Student: The target is a winged helix-turn-helix transcriptional regulator from Megasphaera hexanoica. Its site spans several helices and nearby loops, with a mix of charged, polar and hydrophobic side chains.

Target sequence: MPHHTTEMRQLILAFNRIDNVYYQFARNSSIGENKLILLYALNDGQGHSQKEISENWLLPRTTVNSIIKDLERDELITQAAIPGKRREKKIWLTDKGIAYANEALKVMYQCESGALDAVLQVYPSFVNSMKCFSRELEQRLKDMP

Starting minibinder, 72 residues: GYKFDFFERIYYKSLQYEAGKGAKLTDEQTFNLIAFLYYDSRESDENIIKFFKEDQGMSEEEVRKILKKVKQ

Tutor: Every structure and every shift in binding here comes from computation, not measurement. The binder meets the site with three helices and the loop between helices 2 and 3. Each variant is compared with the working design, meaning the best so far.

Student: Binder E54, in helix 3, rests against target T62. What does E54D do?

Tutor: It ranks lower. The variant cannot be placed reliably on the target, so there are no new contacts to explain why.

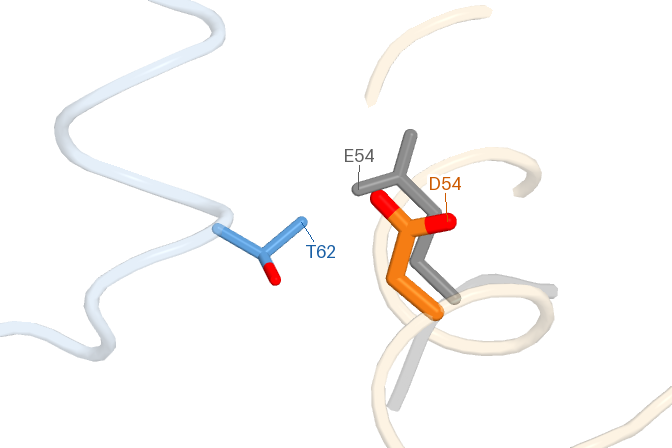
E54D beside target T62, with the old side chain in gray, the new one in orange and the target's residues in blue. These views use one predicted model apiece and draw its polar contacts as dashes; a bond that most other predictions lack is treated as absent in the text.

Student: In helix 2, binder D40 touches target Y23 and lies near the similarly charged target E33. How about D40E?

Tutor: Predicted binding is essentially unchanged, so D40 stays. The glutamate still touches Y23 and is no longer close to E33, but any relief from repulsion seems to count for little.

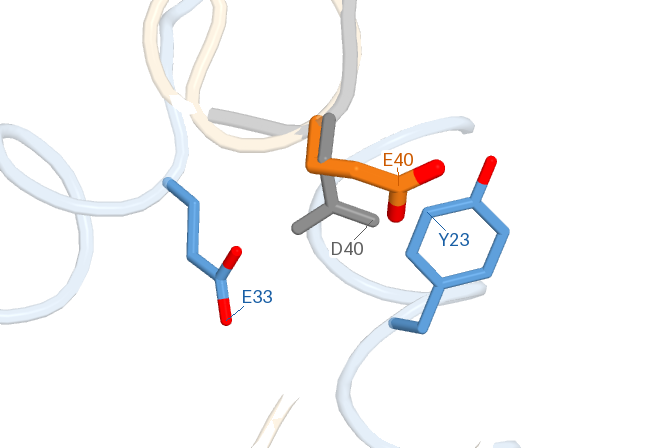
D40E with target Y23 and E33.

Student: Suppose E54Q removes the charge from the binder side chain lying against target T62?

Tutor: That comes out behind in the prediction. Its placement is uncertain too, which leaves the cause open.

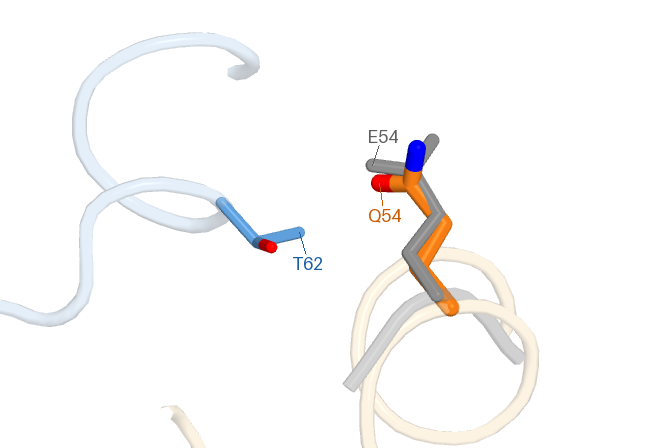
E54Q next to target T62.

Student: Binder R42, in the loop, hydrogen-bonds to the backbone of target A26 and I31, and leans on target R27 despite their shared positive charge. What happens with R42G?

Tutor: Predicted binding is weaker, and no dependable arrangement emerges. Glycine has no side chain to make those contacts, and it may also loosen the loop.

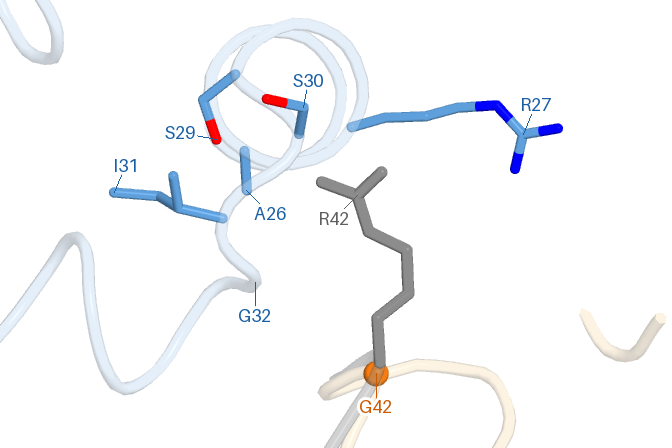
R42G among target A26, R27, S29, S30, I31 and G32.

Student: Binder K3, in a loop near the N-terminus, has no consistent target contact. Does K3M matter?

Tutor: The variant ranks lower and lacks a trustworthy binding position. The contacts do not account for this.

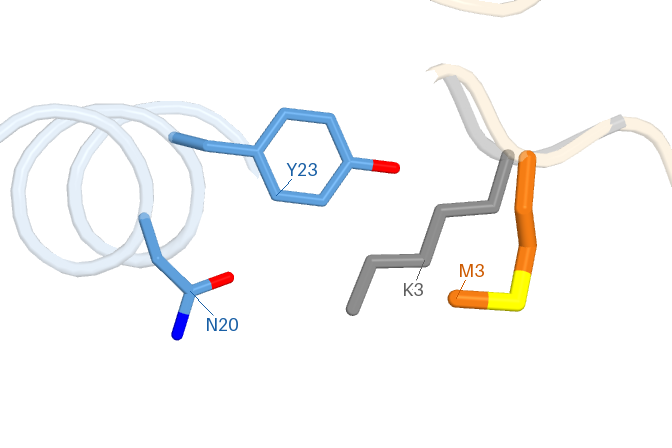
K3M, overlaid on the earlier design's pose, with target N20 and Y23.

Student: In helix 1, binder Q16 sits against target P60. What about Q16Y?

Tutor: The modelled interface improves greatly, and Q16Y enters the working design. Tyrosine keeps the P60 contact and both presses against and hydrogen-bonds to target T63, although binder F51 loses touch with target T62. The ring probably suits proline's nonpolar surface, while the hydroxyl offers threonine a polar partner.

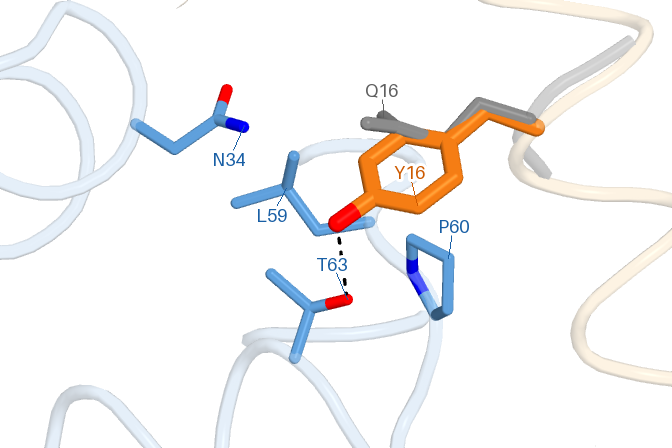
Q16Y with target N34, L59, P60 and T63.

Student: Binder K50, in helix 3, touches target T62, hydrogen-bonds to target S66 and lies near target K69. How does K50T fare?

Tutor: It comes out ahead in the prediction and is carried forward. Threonine only grazes T62 and S66. Removing a positive charge beside K69 may be worth more than the contacts given up.

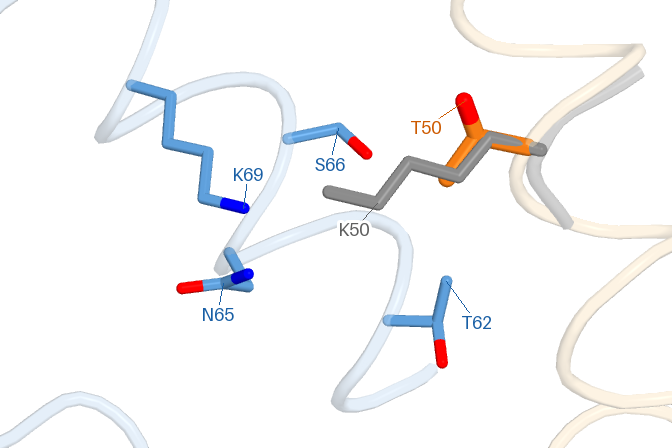
K50T facing target T62, N65, S66 and K69.

Student: On the same helix, binder N47 now touches target S66 and hydrogen-bonds to target D70. What follows from N47E?

Tutor: Predicted binding is much weaker. Glutamate loses both contacts and puts a negative charge near D70, so repulsion is a likely cause. Elsewhere, binder Y17 loses target P60, while binder R42 and E43 gain contacts with target S29 and N34, respectively.

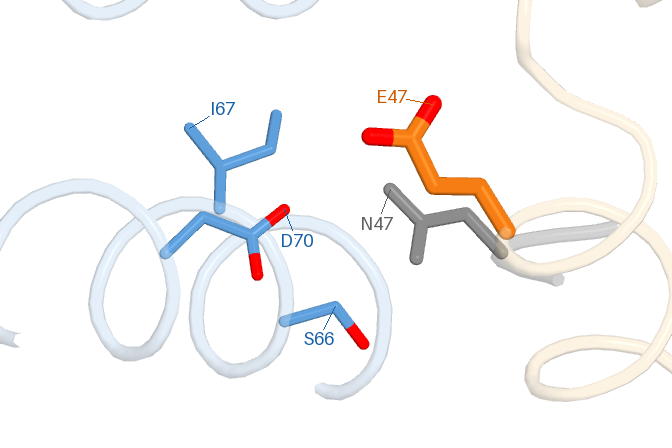
N47E with target S66, I67 and D70.

Student: And if N47I replaces that same asparagine, with its contacts to target S66 and D70?

Tutor: This ranks higher, making the working design Q16Y+K50T+N47I. Isoleucine lies against S66 and gives up the hydrogen bond to D70. It plausibly supplies nonpolar packing without a charge conflict. Binder Y17 loses target P60 here as well, so that loss alone is unlikely to explain the glutamate result.

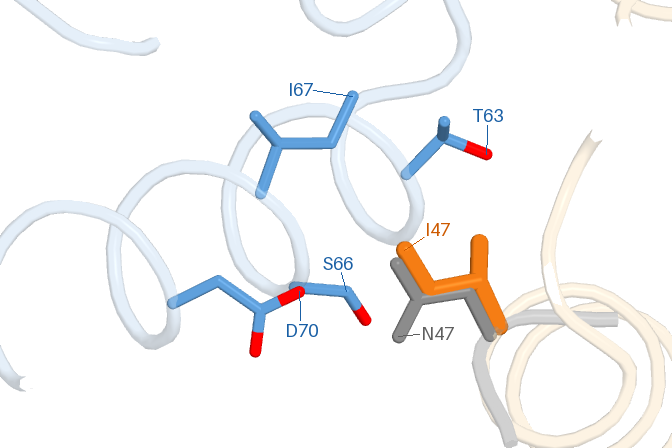
N47I with target T63, S66, I67 and D70.

Student: Binder F51, in helix 3, rests on target P60. What is the effect of F51W?

Tutor: The modelled interface deteriorates sharply. Tryptophan touches both P60 and target T62, so the contacts alone give no explanation. Perhaps the larger ring is hard to accommodate where binder Y16 also meets P60.

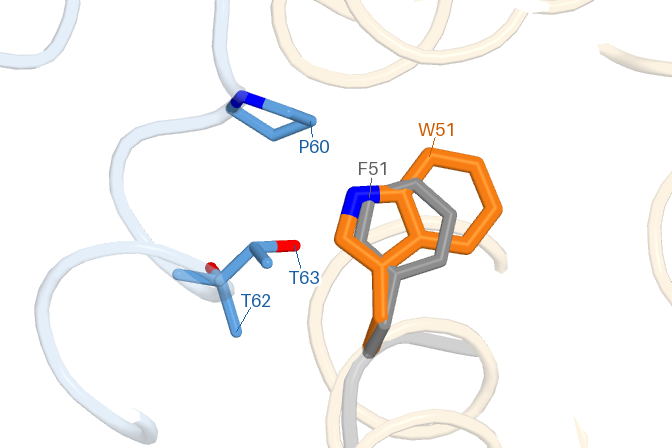
F51W near target P60, T62 and T63.

Student: Binder E54 still lies against target T62. What does E54D do in the current working design?

Tutor: It ranks about level, and E54 is retained. The shorter aspartate just brushes T62. The same substitution set back the starting design, so the interface may now depend less on this position.

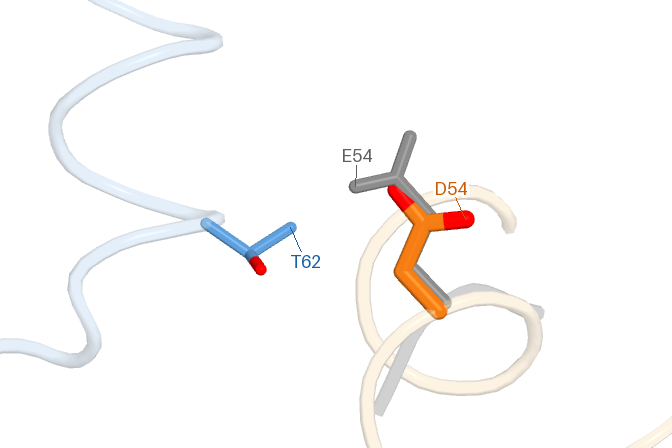
E54D alongside target T62.

Student: Binder E43, in the loop, hydrogen-bonds to target N34. What if E43K reverses its charge?

Tutor: It comes out far behind in the prediction. Lysine still hydrogen-bonds to N34 and also lies against it, but binder R9 and K13 both lose their salt bridges to target E33. Binder D40 is no longer near E33 either. The reversal may rearrange the charged groups around E33, at a cost that the local contact cannot repay.

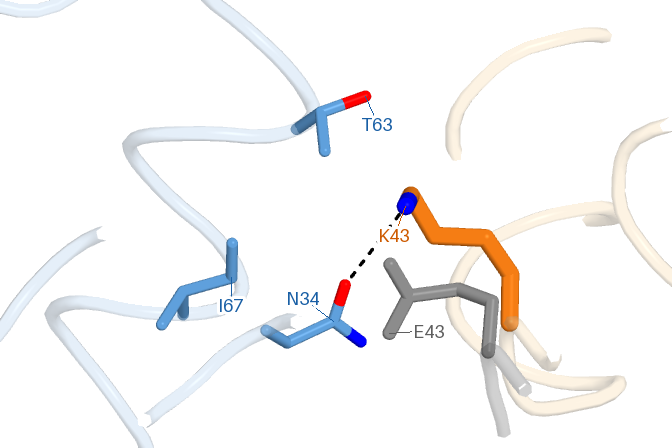
E43K with target N34, T63 and I67.

Student: Binder K13, in helix 1, makes one of those salt bridges to target E33. How does K13M do?

Tutor: Far lower in the ranking, with no reliable placement on the target. Methionine is similarly long but uncharged, which suggests that the positive charge is what matters here.

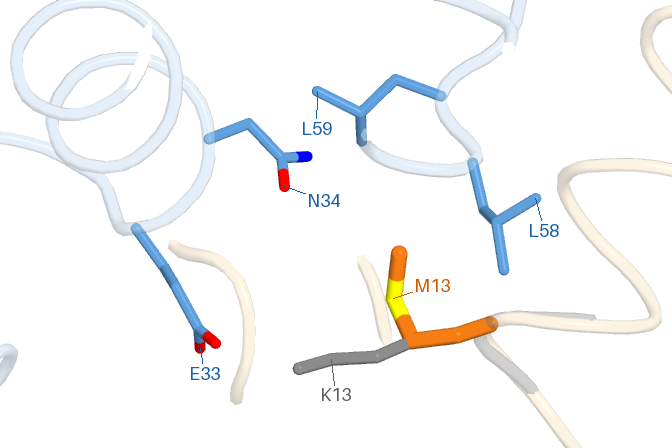
K13M, overlaid on the earlier design's pose, with target E33, N34, L58 and L59.

Student: Binder R42 now hydrogen-bonds to the backbone of target A26, S29 and I31, still leaning on target R27. What about R42E?

Tutor: Predicted binding holds about steady, and R42 stays. Glutamate gives up the backbone hydrogen bonds, but keeps touching R27 and forms a salt bridge with it. The two ways of engaging this patch appear roughly equivalent.

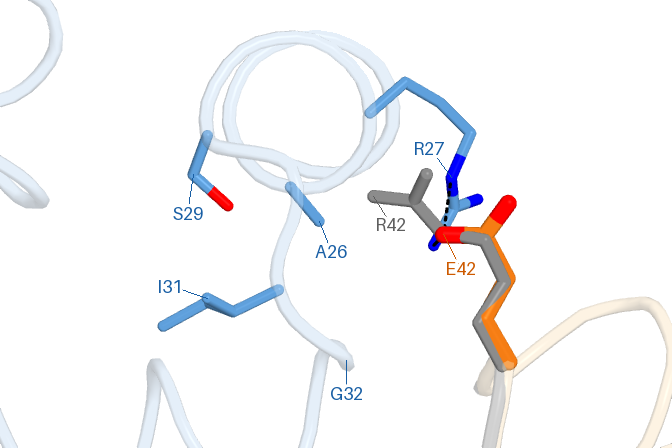
R42E among target A26, R27, S29, I31 and G32.

Student: And R42P, in place of that arginine with its links to the target's backbone and R27?

Tutor: That variant ranks much lower. Proline only skims target G32 and E33, though binder E43 gains packing against target N34. Like glycine, proline offers neither arginine's hydrogen bonds nor glutamate's salt bridge, and its ring may also distort the loop.

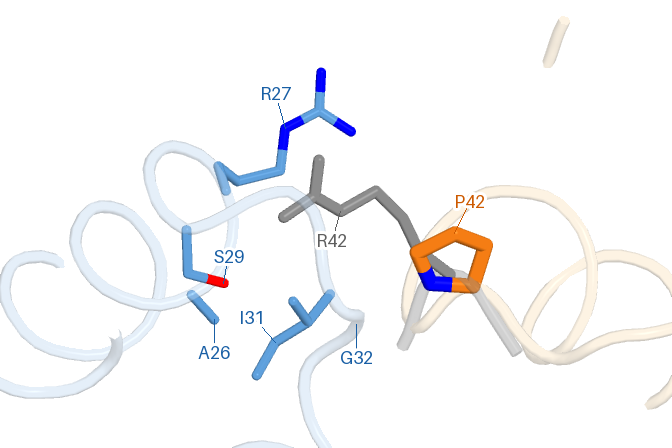
R42P among target A26, R27, S29, I31 and G32.

Student: Binder Y16 touches target P60 and T63 and hydrogen-bonds to the latter. What does the reversion Y16Q show?

Tutor: Predicted binding is far weaker. Glutamine retains only P60, while binder D40 picks up a contact with target Y23. This supports the idea that tyrosine's reach to T63 matters, although it does not separate the ring's contribution from the hydroxyl's.

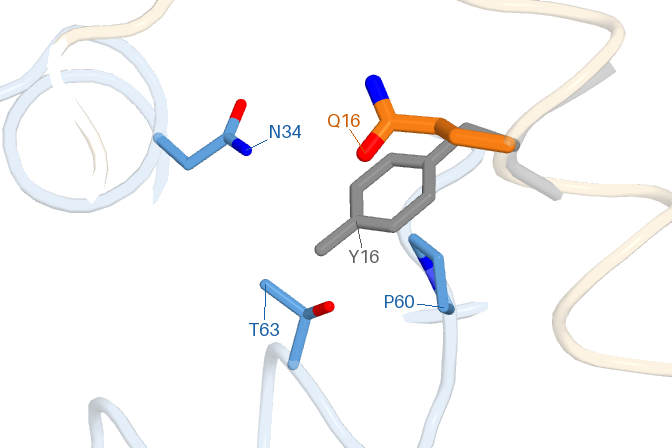
Y16Q with target N34, P60 and T63.

Student: What happens when E54R puts a positive charge at the binder position touching target T62?

Tutor: The ranking hardly moves, so the working design keeps E54. Arginine maintains the T62 contact and comes near the positive target K69. Together with the level result for aspartate, this suggests that neither length nor charge is critical here in the current design.

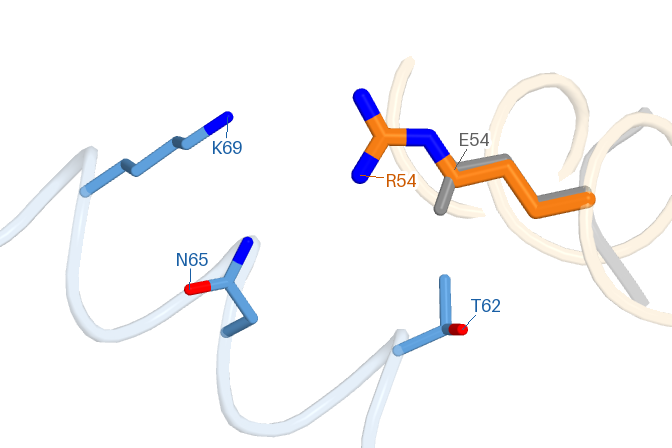
E54R beside target T62, N65 and K69.

Student: Binder F6, in helix 1, lies against target F15, N16 and D19. How does F6D turn out?

Tutor: About even in the prediction, and F6 remains. Aspartate has no lasting target contact, and binder R9 stops packing against target D19. Meanwhile binder D40 gains packing and a hydrogen bond with target Y23. That may compensate, or the phenylalanine may contribute less than its contacts imply.

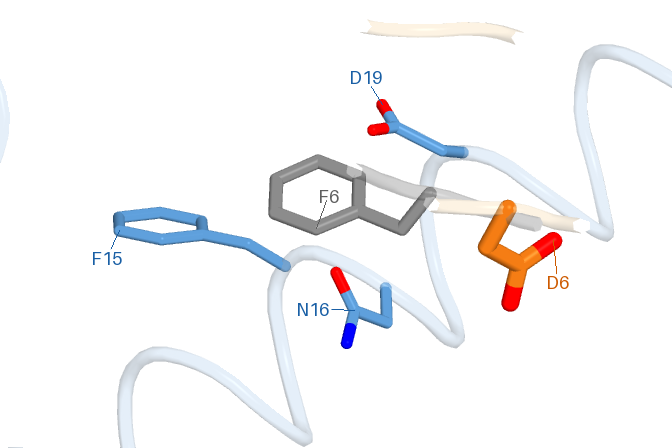
F6D with target F15, N16 and D19.

Student: Binder D55, in helix 3, hydrogen-bonds to target T62. What does D55Y do?

Tutor: The modelled interface deteriorates greatly. Tyrosine touches T62 without the hydrogen bond, while binder D40 gains a backbone hydrogen bond with target R27. A small hydrogen-bond acceptor probably suits this spot better than a bulky ring.

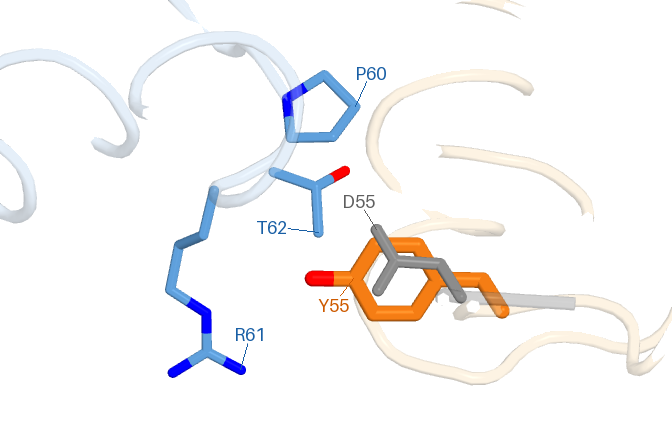
D55Y near target P60, R61 and T62.

Student: Which design is best overall?

Tutor: Q16Y+K50T+N47I, which ranks far above the start and has a confidently predicted interface.

Its sequence is: GYKFDFFERIYYKSLYYEAGKGAKLTDEQTFNLIAFLYYDSRESDEIIITFFKEDQGMSEEEVRKILKKVKQ

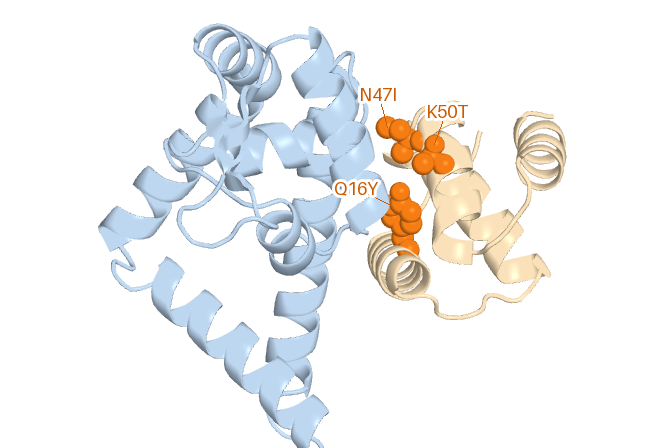
The whole final complex, with the target in pale blue, the binder in pale orange and the side chains that differ from the start as orange spheres.

Student: So what does this target want from a binder?

Tutor: The predictions favor tyrosine at binder position 16, against target P60 and T63, with phenylalanine at binder position 51 also meeting P60. Along the binder's helix 3, they prefer nonpolar isoleucine at 47 against target S66, small, uncharged threonine at 50 in place of a lysine near target K69, and aspartate at 55 to hydrogen-bond with target T62.

They also favor keeping binder K13 paired with target E33, and binder E43 beside target N34. Binder position 42 does best with a side chain that engages the patch around target R27, whether arginine through backbone hydrogen bonds or glutamate through a salt bridge. Binder positions 6 and 54 tolerate the substitutions tried in the final design, although 54 is sensitive in the starting one.

On the binder, the predictions argue against glutamine at 16, a negative charge at 47, extra bulk at 51 or 55, loss of the charge at 13, lysine at 43, and glycine or proline at 42. Methionine at 3 is also disfavored in the starting design, for reasons that remain unclear. Across this site, suitable charge and shape appear to matter more to predicted binding than simply touching more of the target.